Scientist: How does a nanobody grip a site where greasy side chains lie among acidic ones, spread over helices and loops? The target is an archaeal ArnR1-like winged helix-turn-helix domain-containing protein.

Target sequence: MFKKRRIKKDYDAALAEGETGDAEKILKENPWLQDYIEEDDDAEIGFKQICGAIGIMEDELHGPVPIDEVLYCLEMDFSNKMPASELESLLISLEAKNYIKNEAGGYTLTIEGGRICDNYLNKISRELHQELELDSI

Starting nanobody: EVQLVESGGGLVQTGDSLRLSCAASGSISRILIMAWFRQAPGKQRELVARVTDGGSIDYADFAKVRFTISRDTAKQTVYLQMSSLRPEDTAVYYCAVLGIVQLYWGQGTQVTVSS

Folding the sequences together gives this model.
């Protein structure tokens, strides 16, 4: 039996039964498991995409990202069009979670927001490249 | 919504040339890879050529000499120039576009090369 697969199965079972304390203990003992936890909630995907958009645009602009640049990147690069008022609400939530900072001229990622951005974009890039490489073999 | 519009396929003779094009339209701005694949009847889909946003190009062995991939970033369009066509090049040719978080496939364009 593969130990990692069993540990992941135990984590999923604890969550399915509402045993959050057991799930947190498993996660603390197995930090590598964090990379395999998938989030299917549309709101959580939206937070990850906002962090991704801010990260991309921060690199291009070499500085804080105005909200209209975040909106544009979300629509054009993530296929996630939303009203500015909706994005404003999500940005407030991300700021409260300490994933972004609101500075003069716009938003920047914190260290933790940067981890979210990198983990999300790298995971998606790997999945999409695998799909292409499987077809090309 | 993103659409890939492929064109340029058709029926040609052995030795002819064709130029395929695929234009990406809709809500997409950052294209990381544009590629051509093909699928002959009864066979698996296979890479023909791909080009990255940095300009790096890869060809399948069968395509290296006779086919040329290029892109027009301003038009979000990828081309496949096919020369010296052979009956074994007969296939449906598919455009593939890799964005930041999504992989898009075209509907395909038929290329038929008669002997």
């Amino acid at each position: 039996m593969f130990k990692k697969r069993r540990i992941k199965k135990d984590y999923d079972a604890a969550l399915a039964e509402g045993e959050t304390g057991d799930a947190e203990k498993i996660l603390k003992e197995n930090p590598w498991l964090q990379d395999y936890i998938e989030e299917d909630d549309d709101a959580e995907i939206g937070f990850k995409q906002i962090c991704g958009a801010i990260g991309i645009m921060e690199d291009e602009l070499h500085g804080p990202v105005p909200i209209d640049e975040v909106l544009y990147c979300l629509e054009m690069d993530f296929s996630n069009k939303m009203p500015a008022s909706e994005l404003e609400s999500l940005l407030i939530s991300l700021e409260a979670k300490n994933y972004i900072k609101n500075e003069a001229g716009g938003y920047t990622l914190t260290i933790e927001g940067g981890r979210i951005c990198d983990n999300y974009l790298n995971k998606i890039s790997r999945e999409l490249h695998q799909e292409l490489e499987l077809d090309s073999i | 919504e993103v659409q890939l519009v492929e064109s340029g396929g058709g029926l040609v003779q052995t030795g002819d040339s064709l130029r395929l094009s695929c234009a990406a339209s809709g809500s997409i701005s950052r294209i990381l890879i544009m590629a051509w694949f093909r699928q002959a009847p009864g066979k698996q889909r296979e890479l023909v050529a791909r080009v990255t946003d940095g300009g790096s190009i890869d060809y399948a062995d069968f395509a290296k000499v006779r086919f040329t991939i290029s892109r027009d970033t301003a038009k979000q369009t990828v081309y496949l120039q096919m020369s010296s066509l052979r009956p074994e090049d007969t296939a449906v040719y598919y455009c593939a576009v890799l964005g930041i978080v999504q992989l898009y496939w075209g509907q395909g364009t038929q290329v038929t090369v008669s002997s």

Colleague: It has to cover nonpolar surface without stranding charges away from water. All the structures and outcomes here come from computation, and no measurement has confirmed them. Numbering runs sequentially along each chain, without an antibody scheme.

Scientist: The first round is G99I/L103I, in CDR3. The binder's Gly99 grazes target Leu128, and its Leu103 rests against target Glu131 and Leu132. What happens?

Colleague: It ranks far lower than the start, and no reliable bound arrangement emerges. The loop may need glycine's small size or flexibility, though either mutation could be responsible.

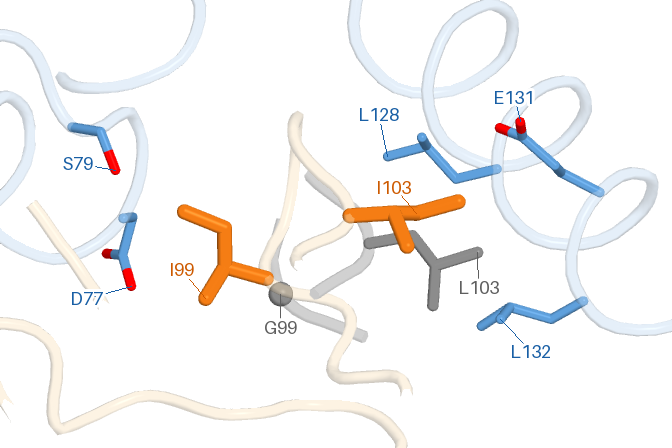
G99I/L103I with target Leu128, Glu131 and Leu132, showing old side chains in gray, new ones in orange and target residues in blue. Throughout, dashed lines are the polar contacts of just the one model drawn; only those that persist from model to model count as bonds in the text.

Scientist: What about I33E? That CDR1 isoleucine lies against the target's His129.

Colleague: The predicted effect is positive, making this the current lead. Glu33 hydrogen-bonds to His129, although binder Phe37 loses contact with target Asp135. A carboxylate probably suits the polar imidazole ring better than a hydrocarbon does.

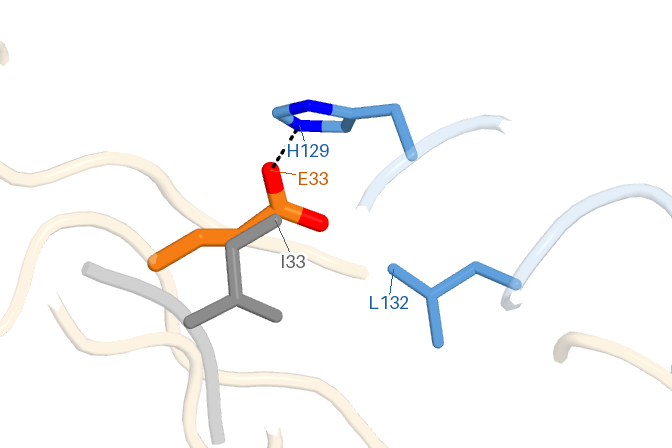
I33E with target His129 and Leu132.

Scientist: Also in CDR1, take G26V/S29T. Gly26 brushes target Met76, while Ser29 leans on Met76 and hydrogen-bonds to target Asp77.

Colleague: That ranks lower than the current lead. Thr29 keeps the hydrogen bond but leaves Met76, and Val26 adds little. The binder shifts: its Gln102 gains bonds to the target backbone, but its Arg30 loses target Ile56 and its Glu33 loses the bond to His129. The branched side chains may fit this loop poorly.

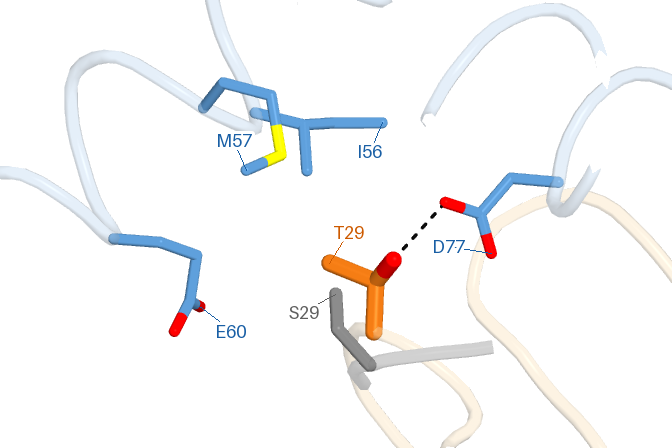
S29T with target Ile56, Glu60 and Asp77, the old binder laid onto the new pose.

Scientist: And S27T, where the CDR1 serine sits against target Met76?

Colleague: The ranking is essentially unchanged, so the lead stays. Thr27 makes no lasting contact with the target, which suggests that the serine's contact contributes little.

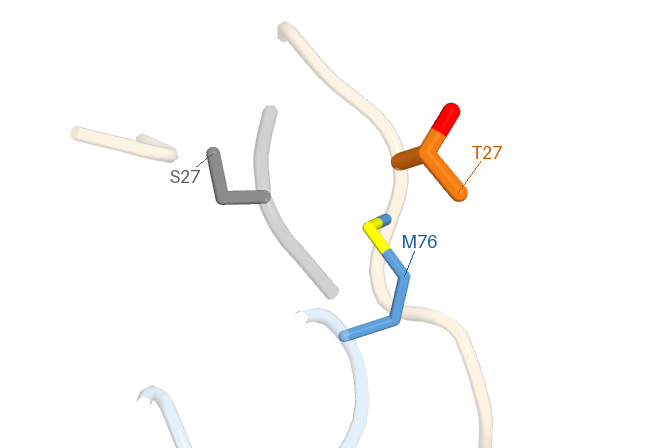
S27T with target Met76, the old binder laid onto the new pose.

Scientist: Next is I28S/L98N. Ile28 in CDR1 only skims target Met76, and Leu98 in CDR3 presses against target Leu128 and His129.

Colleague: This pair is predicted to diminish binding sharply, leaving no dependable model of the complex. Asparagine would put a water-loving amide against a greasy leucine, but losing Ile28 might also unsettle CDR1's own shape.

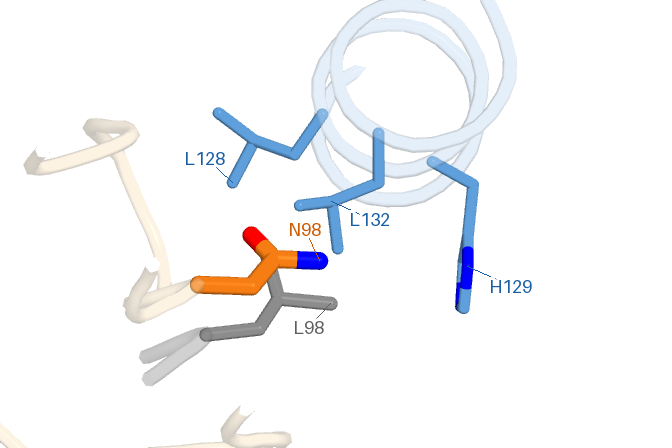
L98N with target Leu128, His129 and Leu132.

Scientist: How does Q102G/L103A fare? In CDR3, Gln102 lightly touches target Ser79 and Leu128, and Leu103 covers target Glu131 and Leu132.

Colleague: It ranks far lower, and the binder's placement becomes uncertain. Trimming adjacent side chains removes surface, and glycine may loosen the loop. This round cannot separate those effects.

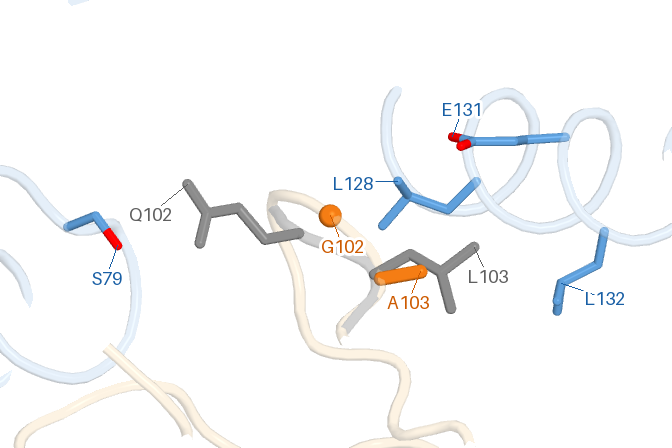
Q102G/L103A with target Ser79, Leu128, Glu131 and Leu132, the variant laid onto the earlier design's pose.

Scientist: Suppose the pair is G54D/L103A. Gly54 in CDR2 has no steady partner, and Leu103 still lies on target Glu131 and Leu132.

Colleague: The predicted effect is about neutral, and neither mutation is kept. Asp54 makes no lasting contact either. Ala103 just reaches target Leu128 and Leu132, while binder Leu98 picks up Leu132, perhaps compensating. Since alanine is tolerated here, the previous failure probably involves Q102G, alone or in combination.

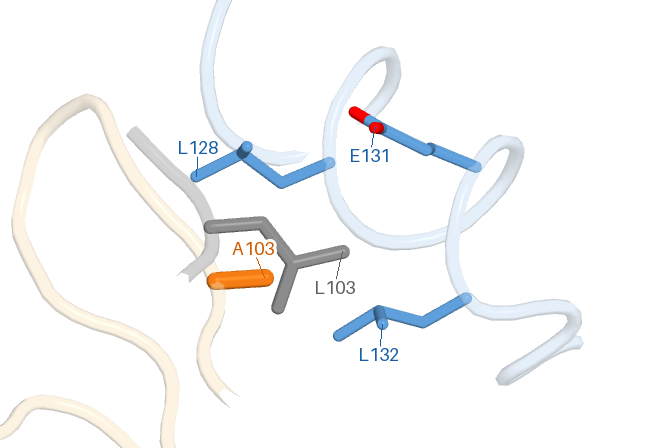
L103A with target Leu128, Glu131 and Leu132.

Scientist: Back in CDR1, consider S29G/R30H. Ser29 contacts target Met76 and bonds to Asp77. Arg30 lies against target Ile56 and Asp77, with a salt bridge to Glu60 and a backbone hydrogen bond to Asp77.

Colleague: Together they are predicted to boost binding, and both join the current lead. Gly29 hardly meets the target. His30 retains the packing and the backbone bond, and trades the salt bridge for hydrogen bonds to Glu60 and Asp77. Binder Arg45 also gains target Ser136. A compact ring may fit well between those acids, with glycine easing the loop, but neither mutation can claim the gain alone.

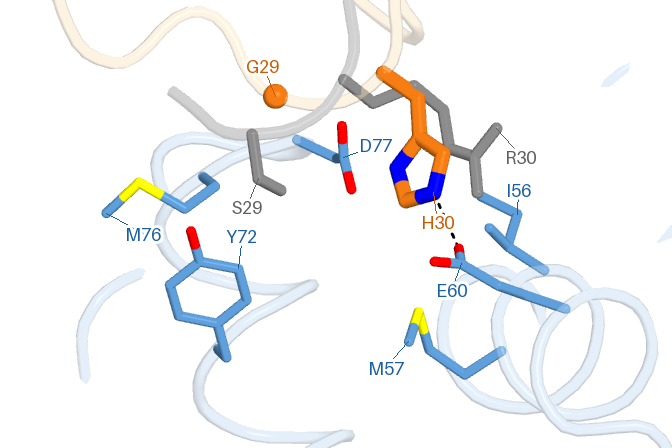
S29G/R30H with target Ile56, Glu60, Met76 and Asp77.

Scientist: What does L103Y do by itself, replacing the leucine on target Glu131 and Leu132?

Colleague: It ranks about level with the lead and is not kept. Tyr103 extends the contact to target Leu128 and Asp135, hydrogen-bonding to the latter, while binder Trp105 moves from Asp135 to Ser136. The gains and losses may simply cancel.

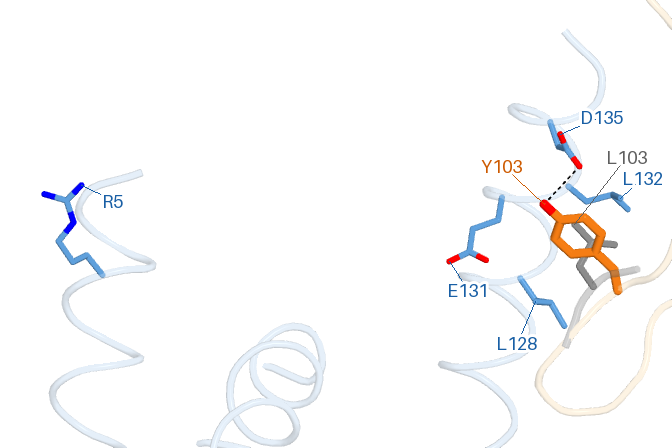
L103Y with target Leu128, Glu131, Leu132 and Asp135.

Scientist: Then G99W/L103F? Again Gly99 grazes target Leu128, and Leu103 meets target Glu131 and Leu132.

Colleague: The predicted effect is strongly negative, with no trustworthy pose. Position 103 has just accepted a similar ring, so tryptophan crowding the glycine's place is the likelier cause.

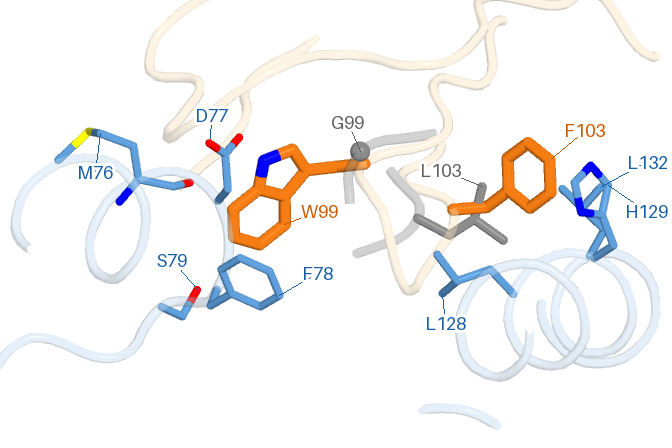
G99W/L103F with target Phe78, Leu128 and Leu132, the variant laid onto the earlier design's pose.

Scientist: Consider Q102Y/L103H. Gln102 now only brushes target Leu128, and Leu103 has the same partners as before.

Colleague: This one ranks lower. Tyr102 settles against target Ser79, and His103 keeps the leucine's partners while hydrogen-bonding to target Glu131 and Asp135. Binder Leu98 gains target Leu132 as binder Phe37 loses it. The contacts don't explain the decline, though new hydrogen bonds need not repay the cost of displacing water.

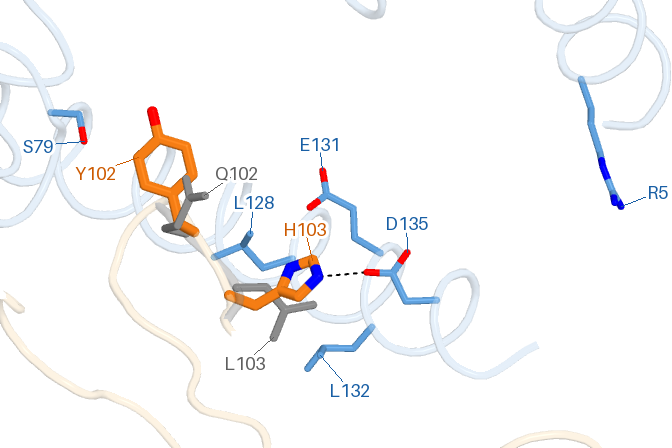
Q102Y/L103H with target Ser79, Glu131, Leu132 and Asp135.

Scientist: What of S27M/E33H in CDR1? Ser27 rests on target Met76, and Glu33 hydrogen-bonds to target His129.

Colleague: It is predicted to diminish binding. Met27 reaches target Tyr72 as well as Met76, but His33 scarcely meets His129, and binder Arg45 loses target Ser136. Giving up the glutamate's bond is a plausible cause, consistent with the earlier gain from I33E.

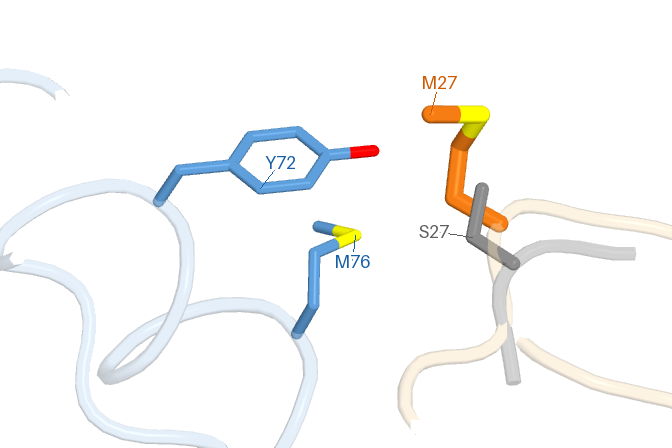
S27M with target Tyr72 and Met76.

Scientist: And G29A/G99K? Binder Gly29 skims target Met76 and Asp77, and binder Gly99 skims target Leu128.

Colleague: The design ranks far lower, and no convincing complex forms in the prediction. Isoleucine, tryptophan and lysine at 99 have now all accompanied this result. Each came with another mutation, but the pattern suggests a need for glycine's size or backbone freedom.

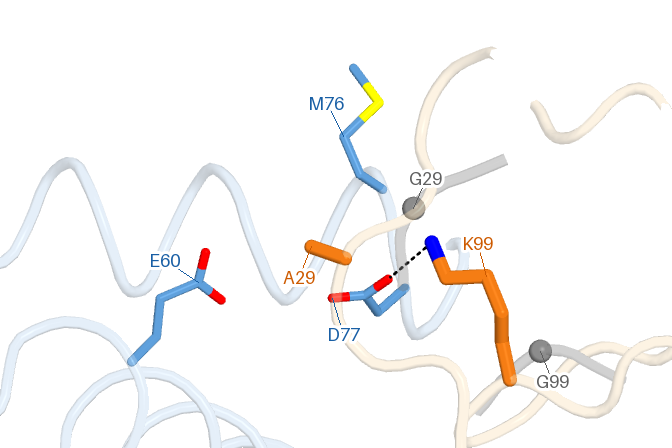
G29A/G99K with target Glu60, Met76 and Asp77.

Scientist: How about A96I/L103Y? Ala96, at the base of CDR3, just reaches target Leu132, and Leu103 lies on target Glu131 and Leu132.

Colleague: It ranks higher and becomes the current lead. Ile96 nestles against Leu132, while Tyr103 spans target Leu128, Glu131 and Leu132 and hydrogen-bonds to Glu131. Framework contacts rearrange: Phe37 moves from target Leu132 to Leu134, Leu47 gains target Leu134 and Ile137, and Arg45 and Trp105 lose target Ser136 and Asp135, respectively. L103Y alone was neutral, so A96I makes the difference, at least alongside tyrosine, probably by filling space beside Leu132.

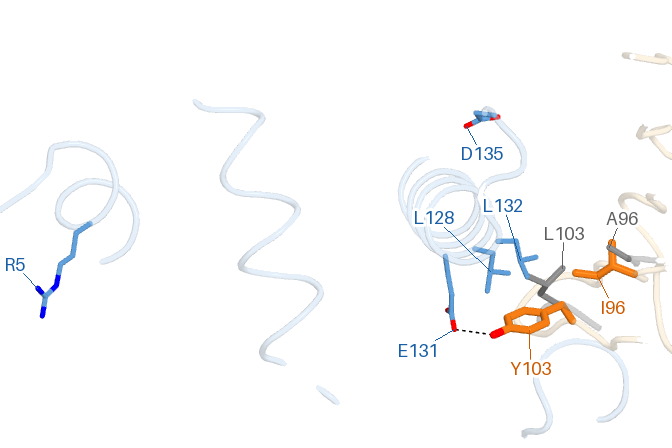
A96I/L103Y with target Leu128, Glu131, Leu132 and Asp135.

Scientist: Take I100T/Y103L in CDR3. Ile100 sits against target Ile56, Asp77 and Phe78, and Tyr103 has the contacts you just described.

Colleague: Here the predicted effect is negative. Thr100 hydrogen-bonds to Asp77 and keeps Phe78 but loses Ile56. Leu103 retains the packing without the bond to Glu131. The framework gives up target Leu134 and finds other contacts. Less nonpolar cover at 100 could explain the drop, as could the missing tyrosine.

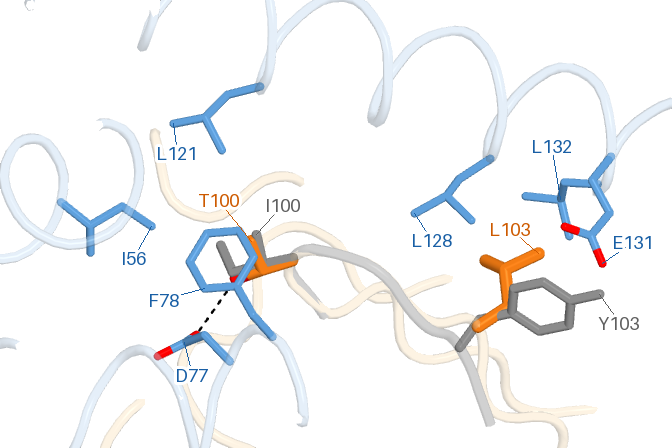
I100T/Y103L with target Ile56, Asp77, Phe78, Glu131 and Leu132.

Scientist: What happens with R50G? In the current lead, this CDR2 arginine forms a salt bridge with target Asp135.

Colleague: That is predicted to diminish binding greatly. Gly50 has no steady contact. Binder Phe37 and Leu47 both lose target Leu134, and Leu47 also loses Ile137, despite some new contacts elsewhere. The salt bridge probably holds the target's tail against the framework.

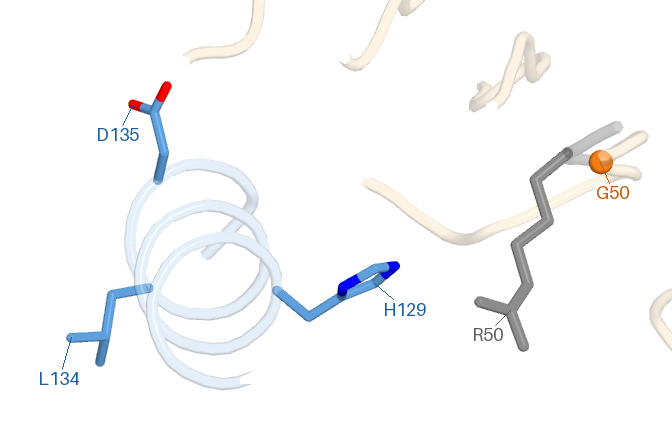
R50G with target His129, Leu134 and Asp135.

Scientist: Which design comes out best overall?

Colleague: The one carrying S29G/R30H/I33E/A96I/L103Y. It ranks far higher than the start, and its interface is predicted with confidence.

Final nanobody: EVQLVESGGGLVQTGDSLRLSCAASGSIGHILEMAWFRQAPGKQRELVARVTDGGSIDYADFAKVRFTISRDTAKQTVYLQMSSLRPEDTAVYYCIVLGIVQYYWGQGTQVTVSS

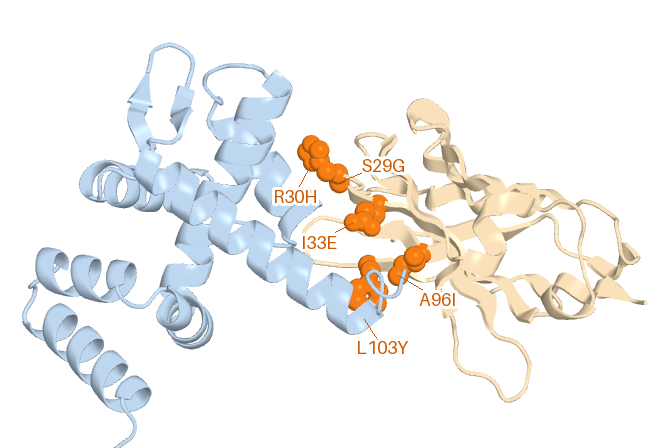
The final complex, with the target in pale blue, the binder in pale orange and side chains that differ from the start as orange spheres.

Scientist: So what does this target want from a binder?

Colleague: The predictions favor a nonpolar center with well-placed polar partners around it. Binder Ile96, Leu98 and Trp105 cover target Leu128 and Leu132, joined by Tyr103, whose hydroxyl can reach Glu131. Binder Ile100 and Val101 between them cover target Ile56, Phe78 and Ile124, while framework Phe37 and Leu47 receive the tail's Leu134 and Ile137.

Among polar contacts, they favor binder His30, next to Gly29, for target Glu60 and Asp77, a carboxylate at 33 for target His129, and arginine at 50 for target Asp135. Binder Gln102, bonded to target Ser79, is also worth keeping.

They argue most directly against removing Arg50. From paired mutations, they also caution against replacing Gly99, putting polar residues at 98 or 100, and adding branched side chains at 26 and 29. Extra contacts alone are a poor guide, since several variants gain hydrogen bonds without ranking higher.